Engineer: How does a nanobody grip a surface where greasy aromatic rings lie among acids, lysines and an exposed loop? That is the problem posed by this site on phosphoribosyl-ATP pyrophosphatase from Bacillota.

The target sequence is: MEDVLTELYEVVTQRHENPQEGSYTCYLFDQGLDKILKKVGEESAETIIAAKNGIKEDTVGEISDLLFHLVVMMKNEGITPDDVKAELSKRHQKSGNLKKFHQVDKNT

The starting nanobody is: DVQLQESGGGLVQAGGSLRLSCAASGSISTFLFMGWWRQAPGKEREFVARILGRTHTELADSVKGRFTISIDSAENTLALQMNRLKPEDTAVYYCFADLYRVYWGQGTQVTVSS

Structure prediction before any mutation:
Amino acid sequence: MEDVLTELYEVVTQRHENPQEGSYTCYLFDQGLDKILKKVGEESAETIIAAKNGIKEDTVGEISDLLFHLVVMMKNEGITPDDVKAELSKRHQKSGNLKKFHQVDKNT
Amino acid sequence: DVQLQESGGGLVQAGGSLRLSCAASGSISTFLFMGWWRQAPGKEREFVARILGRTHTELADSVKGRFTISIDSAENTLALQMNRLKPEDTAVYYCFADLYRVYWGQGTQVTVSS
């Protein structure tokens, strides 16, 4: 199963390392963190609006736009998809009826 | 692969309007980012307008209030409506799409006479 988050991060990384004229991704890196964060906030708001409007295609589109800008932010801050997946995996393993708090640190 | 083809350029008097279109050989919905850039003689290519996804638009300050960018899903085209044109808008206008790869059209000439 291909991991789309990792594939998108790779594309964003290529744009960061090999700037191309006209690229929106390159423009975001050139503008810097404040611009990237503004876009994350804007797309989050659009996602909320789309979800309240109830049109699935619009909501999928806004979620996709938000995820893209999050990936740009991650690259800018040196955060990899593996960092996020590791954190989510830790939380999953510690949740539910079978979690144990003591003596599990050995495996983390 | 994707091919982008602009149309709608031409000669127009100052104050006039033109509508540029950009046709894509594949479904336009596969692009995350599309837009327009322009290049005047002897100058570097400059940003004009972009659309992110299907709803978020950004325009260069120099064209804000005069130009509008949109997607026509039925025609599978990206459009640039240019109103109140000025001689300084004279340039070759390029369609642009960005996804996993960057795509440029061949350009269409817009000439605004005073």

Analyst: It has to bury the rings without stranding the charges. All structures and binding outcomes here are computed, and none is measured. Numbering runs sequentially along each chain, with no antibody scheme. Edited residues are always the binder's, and the partners they touch are the target's.

Engineer: The first candidate makes F33M, L52I, H56E and V102T. Phe33 lies against Tyr24 and Phe68, Leu52 against Tyr24, His56 against Glu46 and Val102 against Gln20. What happens?

Analyst: It is expected to be a stronger binder and becomes the working design. The pose shifts: Met33 covers Gly22, Ser23 and Tyr24, Ile52 spans Tyr24 and Tyr27, and Thr102 meets Gly22. Glu56 hydrogen-bonds to Tyr27 and pairs with Lys35, while the binder's Arg54 finds Asp65. Better charge matching may help, though no edit is isolated.

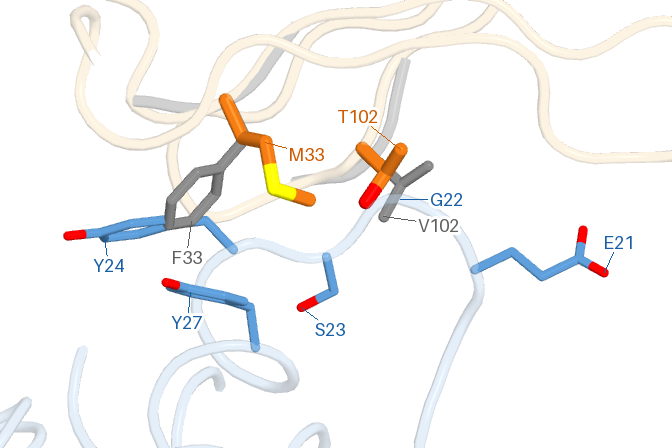
F33M and V102T near target Gly22, Ser23 and Tyr24, with the old binder laid onto the new pose, old side chains gray, new ones orange and target residues blue. Only one of the repeated predictions is pictured each time, with dashes for its possible hydrogen bonds; the discussion ignores those that don't recur across predictions.

Engineer: What about L32F, Y100G and T102V? Leu32 touches Tyr24 and Phe68, and Thr102 touches Gly22. Tyr100 contacts Leu8 and Phe68, its backbone bonding to Arg15.

Analyst: This one is expected to bind more weakly, so it is dropped. Phe32 adds Asp65 and His69, and Val102 adds Ser23, but Gly100 holds nothing steadily and the binder's Arg54 loses Asp65. Those losses may outweigh the added packing.

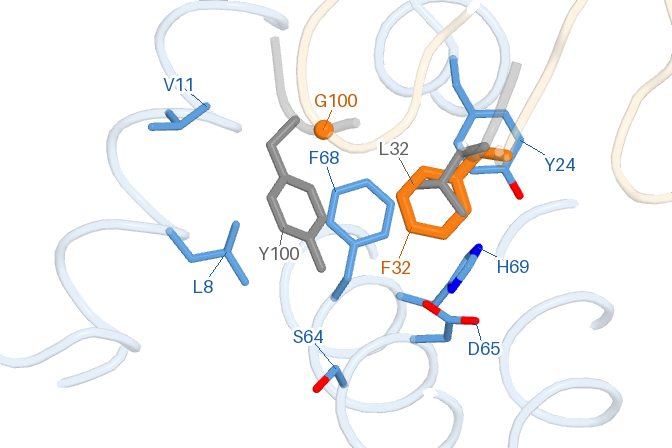
L32F and Y100G beside target Leu8, Tyr24 and Phe68.

Engineer: And Y100G with T30R and F96I? Tyr100 has those same partners, Thr30 has no lasting one, and Phe96 rests on Gly22.

Analyst: A stronger binder is expected, and all three edits carry forward. Arg30 reaches Gly61, Ile96 grazes Gly22, and Gly100 grazes Val11 and Phe68. The binder's Arg54 switches to Glu62, and its framework Trp37 and Arg45 gain contacts with the target's loop. Smaller CDR3 side chains may let the framework settle there.

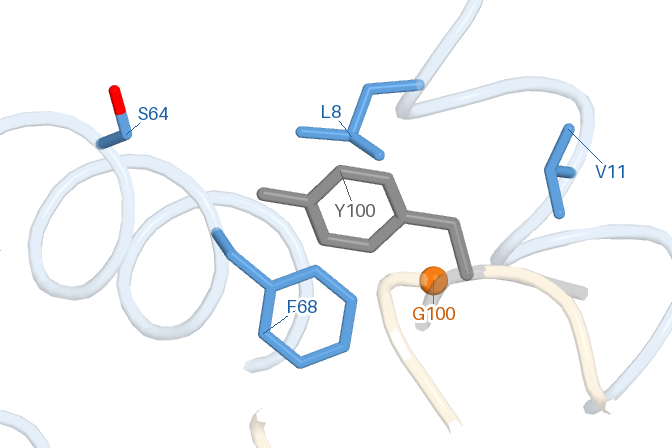
Y100G near target Leu8, Val11 and Phe68.

Engineer: Take R30K, L32Q, R54K and T102Y. Arg30 touches Gly61, Leu32 sits among Tyr24, Asp65 and Phe68, Arg54 pairs with Glu62, and Thr102 covers Gly22 and Ser23.

Analyst: The candidate is expected to be a far weaker binder and is discarded. No reliable pose emerges, so contacts cannot explain it. A polar glutamine between rings or a bulky tyrosine against the loop could be responsible.

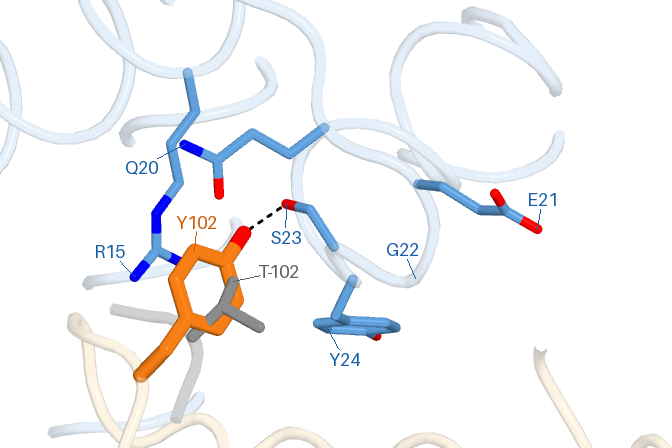
T102Y by target Glu21, Gly22 and Ser23.

Engineer: How do I52L, E56Q and I96F fare? Ile52 contacts Tyr24, Tyr27 and Lys39, Glu56 pairs with Lys35 close to the like-charged Glu42, and Ile96 brushes Gly22.

Analyst: Much weaker binding is expected, and the working design stands. Leu52 keeps only the tyrosines, Gln56 reduces the salt bridge to a hydrogen bond, and Phe96 presses on Gly22. The binder's Arg54 loses Glu62 and its framework loses loop contacts, so the damage is probably shared.

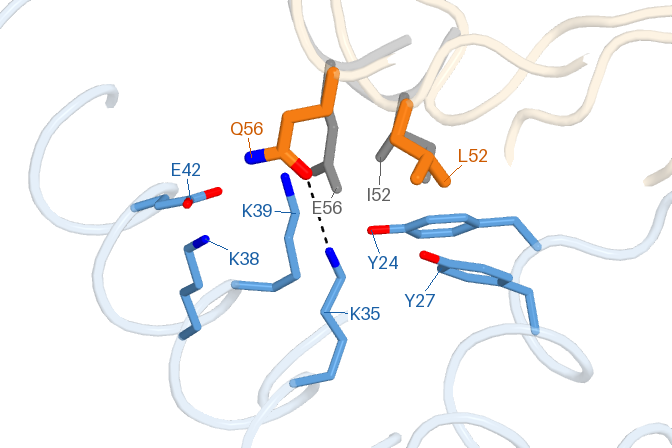
I52L and E56Q near target Tyr24, Tyr27 and Lys35.

Engineer: Consider L32T, G100A and R101K. Leu32 contacts Tyr24, Asp65 and Phe68, Gly100 skims Val11 and Phe68, and Arg101 skims Arg15.

Analyst: We should expect a far weaker binder, so none is kept. Ala100 gains a backbone bond to Arg15, and Lys101 brushes Arg15 and Gln20, but Thr32 retains only Phe68. Threonine is probably too short and polar to span the rings.

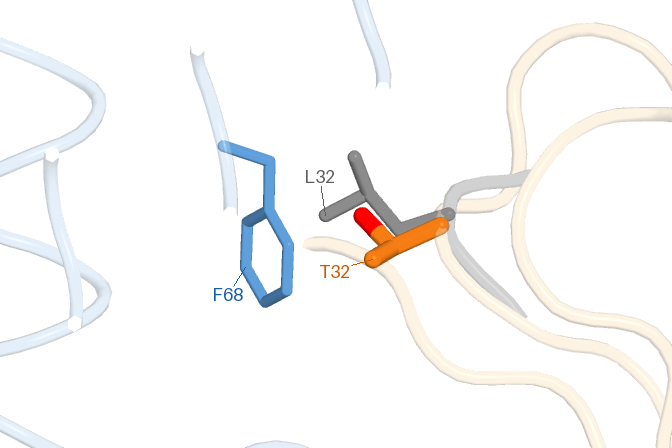
L32T beside target Phe68, with the old binder laid onto the new pose.

Engineer: What of S29L, T57I and L99N, where none of the old residues steadily touches the target?

Analyst: That is expected to be a stronger binder, and it becomes the working design. The new residues make no lasting contact either, so contacts don't explain the gain. An effect on the binder's loop shapes is conceivable.

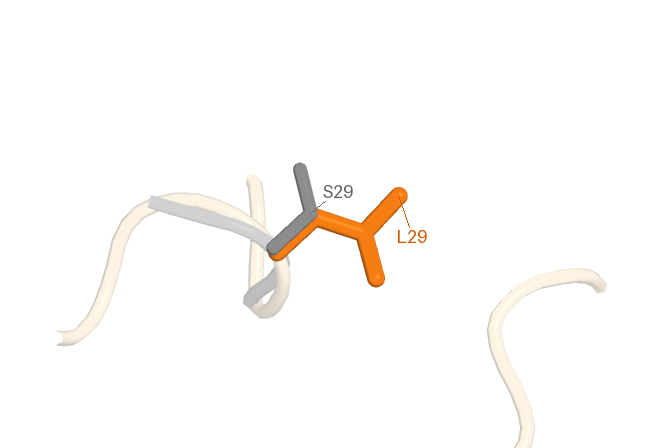
S29L, with no target residue close enough to draw.

Engineer: Now L32I, R50E and T102L. Leu32 has its Tyr24, Asp65 and Phe68 contacts, Arg50 lies on Tyr27, and Thr102 on Gly22 and Ser23.

Analyst: It is set aside, since it is expected to bind far more weakly. Ile32 adds His69 and Leu102 keeps the loop, but Glu50 touches nothing steadily. The binder's Ile52 and Glu58 also release Tyr27, and uncovering that ring is a likely cost.

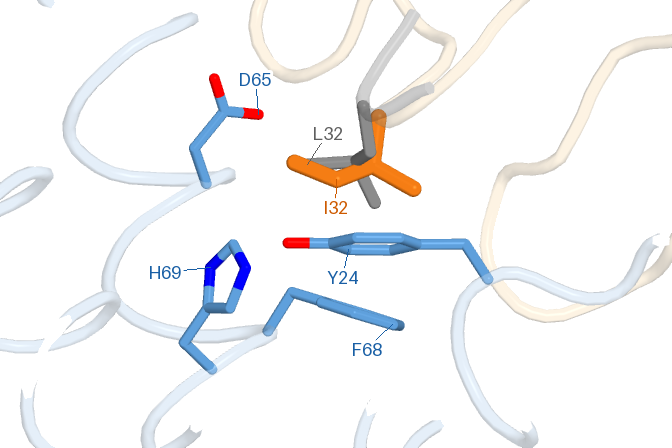
L32I among target Tyr24, Asp65, Phe68 and His69.

Engineer: And R30S, L32F and R50Q? Arg30 now only brushes Gly61 and Glu62, while Leu32 and Arg50 sit as just described.

Analyst: The expectation is a weaker binder, so nothing carries forward. Ser30 loses contact, Phe32 adds His69, and Gln50 only grazes Tyr27. Arginine's long, flat side chain may suit that ring better.

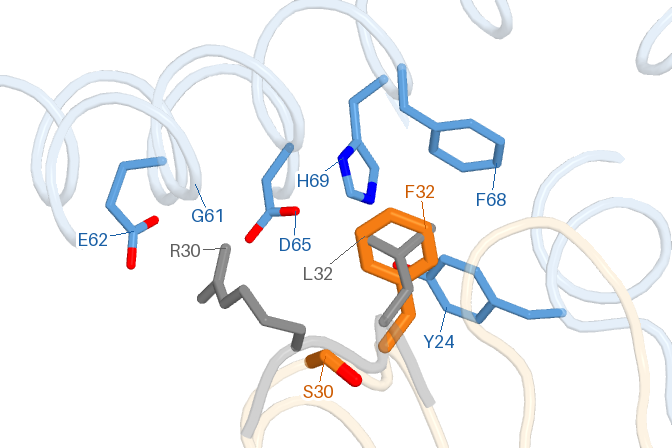
L32F and R30S near target Tyr24, Glu62 and Phe68.

Engineer: Suppose we take I52A, E56T and T102D. Ile52 spans Tyr24 and Tyr27, Glu56 pairs with Lys35, and Thr102 covers Gly22 and Ser23.

Analyst: A far weaker binder is expected, and the working design stays. Ala52 loses Tyr24, Thr56 only hydrogen-bonds to Lys35, and Asp102 trades the loop for a salt bridge with Arg15. That bridge apparently cannot repay the lost packing and charge pairs, including binder Arg54's with Glu62.

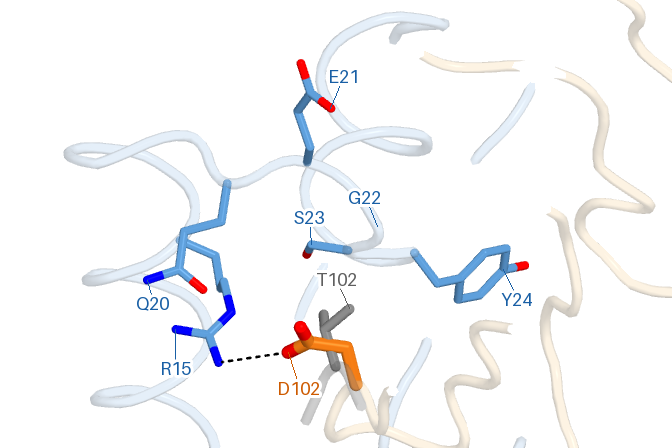
T102D near target Arg15, Gly22 and Ser23.

Engineer: What about L32F, I52L and E56Q together? Leu32 touches Tyr24, Asp65 and Phe68, Ile52 both tyrosines, and Glu56 Lys35.

Analyst: This is expected to be a weaker binder and is not kept. Phe32 adds His69, Leu52 retains both tyrosines, and Gln56 hydrogen-bonds to Tyr27 and Lys35. Salt bridges to Lys35 and, from the binder's Arg54, to Glu62 disappear, which may explain it.

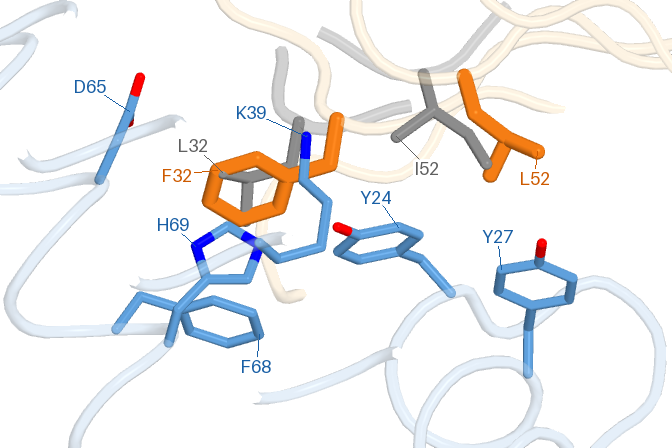
L32F and I52L beside target Tyr24, Tyr27 and Phe68.

Engineer: Then M33L, D98Q and G100M? Met33 rests on Tyr24, Asp98 contacts that residue and bonds to its backbone, and Gly100 skims Val11 and Phe68.

Analyst: Binding is expected to be much weaker, so these are dropped. Leu33 keeps Tyr24, Gln98 bonds to the Gly22 and Tyr24 backbones, and Met100 reaches Leu8 and Phe68. However, the binder's Arg45 loses its salt bridge to Glu21 and its Arg50 leaves Tyr27. Added bulk may unseat these neighbors.

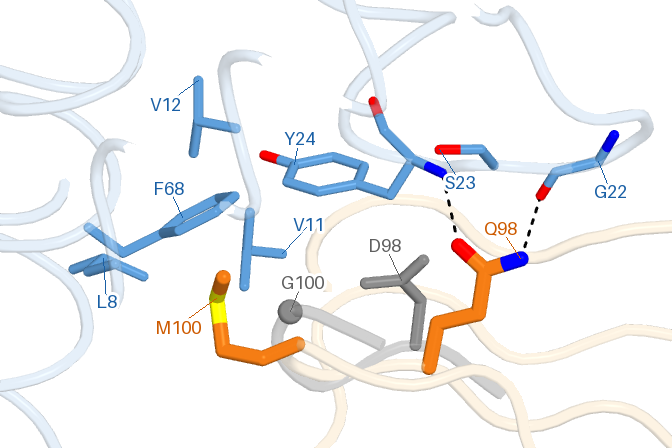
D98Q and G100M near target Leu8, Gly22, Tyr24 and Phe68.

Engineer: How about L32M, I52V and R54Q? Leu32 contacts Tyr24, Asp65 and Phe68, Ile52 both tyrosines, and Arg54 pairs with Glu62.

Analyst: It is expected to bind about equally well, and the working design is unchanged. Met32 adds His69 and Val52 adds Lys39, both keeping their rings. Gln54 loses Glu62, but the binder's Glu56 gains Lys38. Either that compensates or the Glu62 bridge is dispensable.

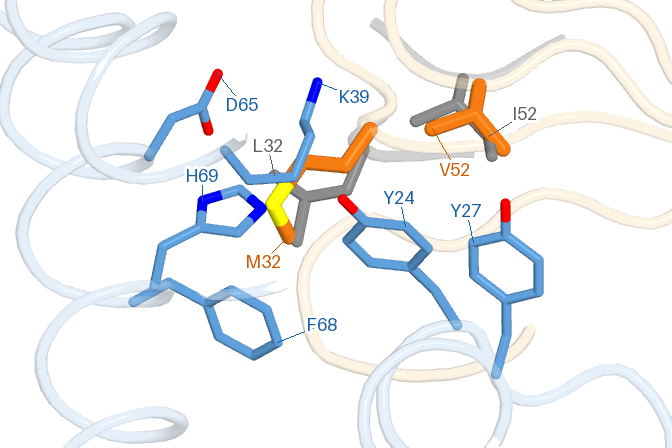
L32M and I52V among target Tyr24, Tyr27, Lys39 and Phe68.

Engineer: Take L32V, I52F and E58Q. Leu32 and Ile52 have those same contacts, and Glu58 lies against Tyr27 and hydrogen-bonds to it.

Analyst: This candidate is expected to be far weaker as a binder and is discarded. Val32 loses Asp65, Phe52 keeps both tyrosines, and Gln58 keeps only the hydrogen bond. The binder's Ile96 also leaves Gly22, suggesting a poorer overall fit.

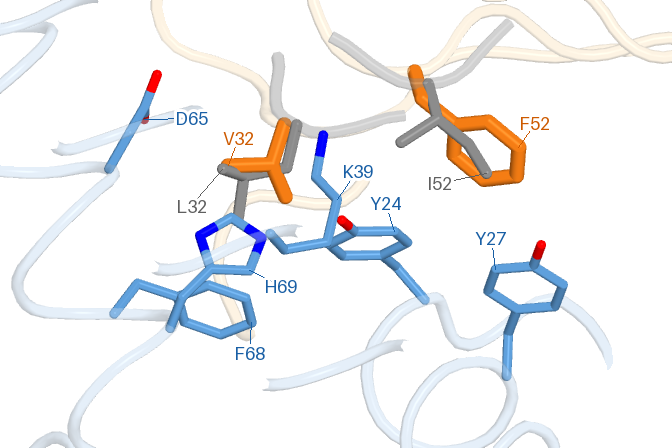
L32V and I52F near target Tyr24, Tyr27 and Phe68.

Engineer: And R54G, I96F and T102V? Arg54 pairs with Glu62, Ile96 touches Gly22, and Thr102 touches Gly22 and Ser23.

Analyst: Expect a much weaker binder, which leaves the working design in place. Gly54 loses Glu62, while Phe96 and Val102 keep their partners. The binder's Trp37 comes off Gly22, perhaps crowded by phenylalanine, and glycine may loosen CDR2.

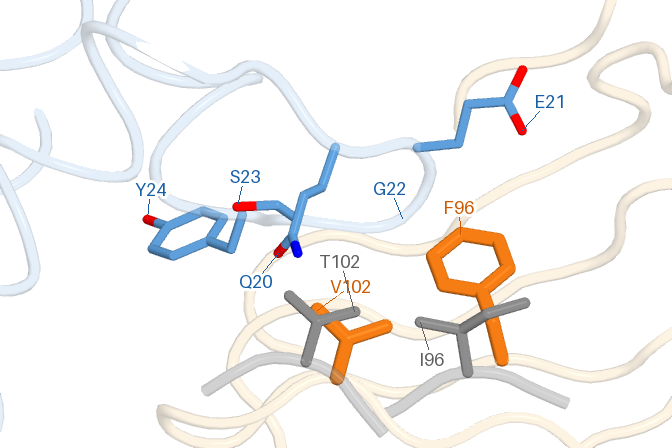
T102V and I96F by target Gly22 and Ser23.

Engineer: What follows from L32I, R54Q, E58I and T102I? Leu32 touches Tyr24, Asp65 and Phe68, Arg54 Glu62, Glu58 Tyr27, and Thr102 Gly22 and Ser23.

Analyst: Far weaker binding is expected, so none stays. Ile32 loses Asp65, Gln54 loses Glu62, Ile58 touches Tyr27 but cannot hydrogen-bond, and Ile102 loses Gly22. These small losses probably accumulate.

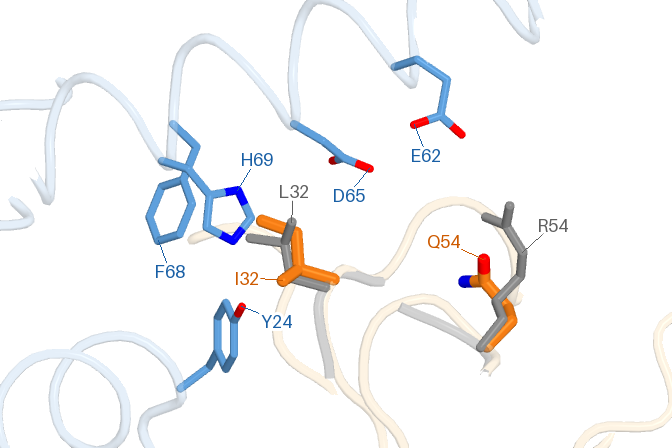
L32I and R54Q near target Tyr24, Glu62, Asp65 and Phe68.

Engineer: Consider R54Q, E56R and G100H. Arg54 pairs with Glu62, Glu56 with Lys35, and Gly100 brushes Val11 and Phe68.

Analyst: It is expected to be a far weaker binder and is dropped. Gln54 lacks a partner, His100 meets Leu8 and Phe68, and Arg56 puts positive charge beside Lys35 and Lys38. Repulsion is the likeliest cause, since R54Q was tolerated in another combination.

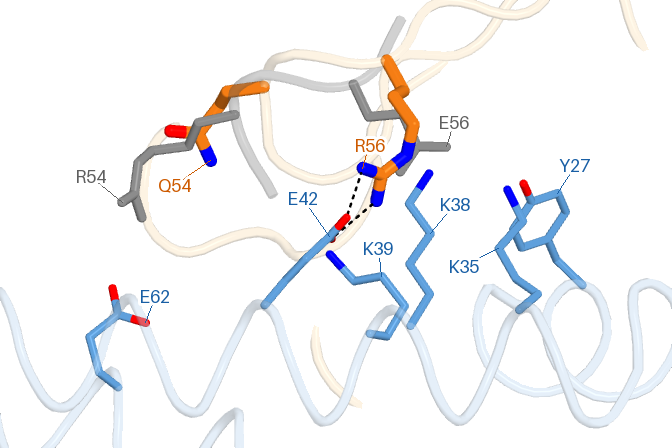
E56R and R54Q near target Lys35, Lys38 and Glu62.

Engineer: Which design comes out best overall?

Analyst: The working design completed by S29L, T57I and L99N. It is expected to be a far stronger binder than the start, and its predicted interface is confident.

Its sequence is: DVQLQESGGGLVQAGGSLRLSCAASGSILRFLMMGWWRQAPGKEREFVARIIGRTEIELADSVKGRFTISIDSAENTLALQMNRLKPEDTAVYYCIADNGRTYWGQGTQVTVSS

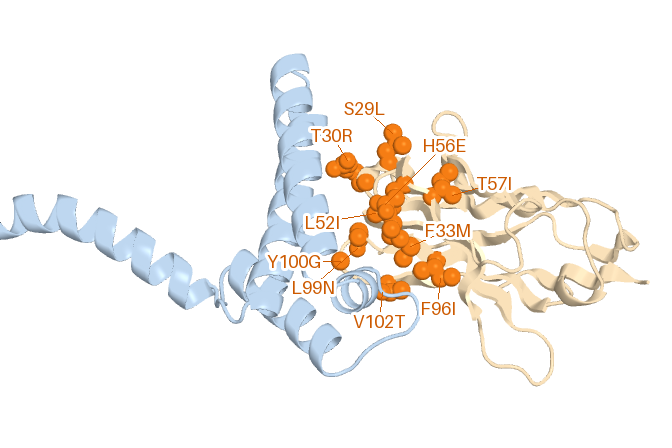
The final complex, with the target pale blue, the binder pale orange and side chains that differ from the start as orange spheres.

Engineer: What does this target want from a binder?

Analyst: The predictions favor medium-sized nonpolar side chains on its rings: binder Leu32 across Tyr24 and Phe68, Met33 on Tyr24, and Ile52 between Tyr24 and Tyr27. Methionine at 32 and valine at 52 appear tolerable. The binder's Arg50 and Glu58 complete the cover on Tyr27.

They also favor an acid at binder position 56 facing Lys35. The binder's Arg45 pairs with Glu21 and its Arg54 with Glu62, though the latter seems negotiable. Against the target's Glu21 to Ser23 loop, compact Ile96 and Thr102 sit alongside framework Trp37 and Trp104, while binder Asp98 bonds to the backbone of Tyr24.

Because edits come in groups, the cautions are inferences. The predictions disfavor short, polar or aromatic residues at binder position 32, an acid at 50, a neutral or positive residue at 56, and added bulk at 96, 100 or 102.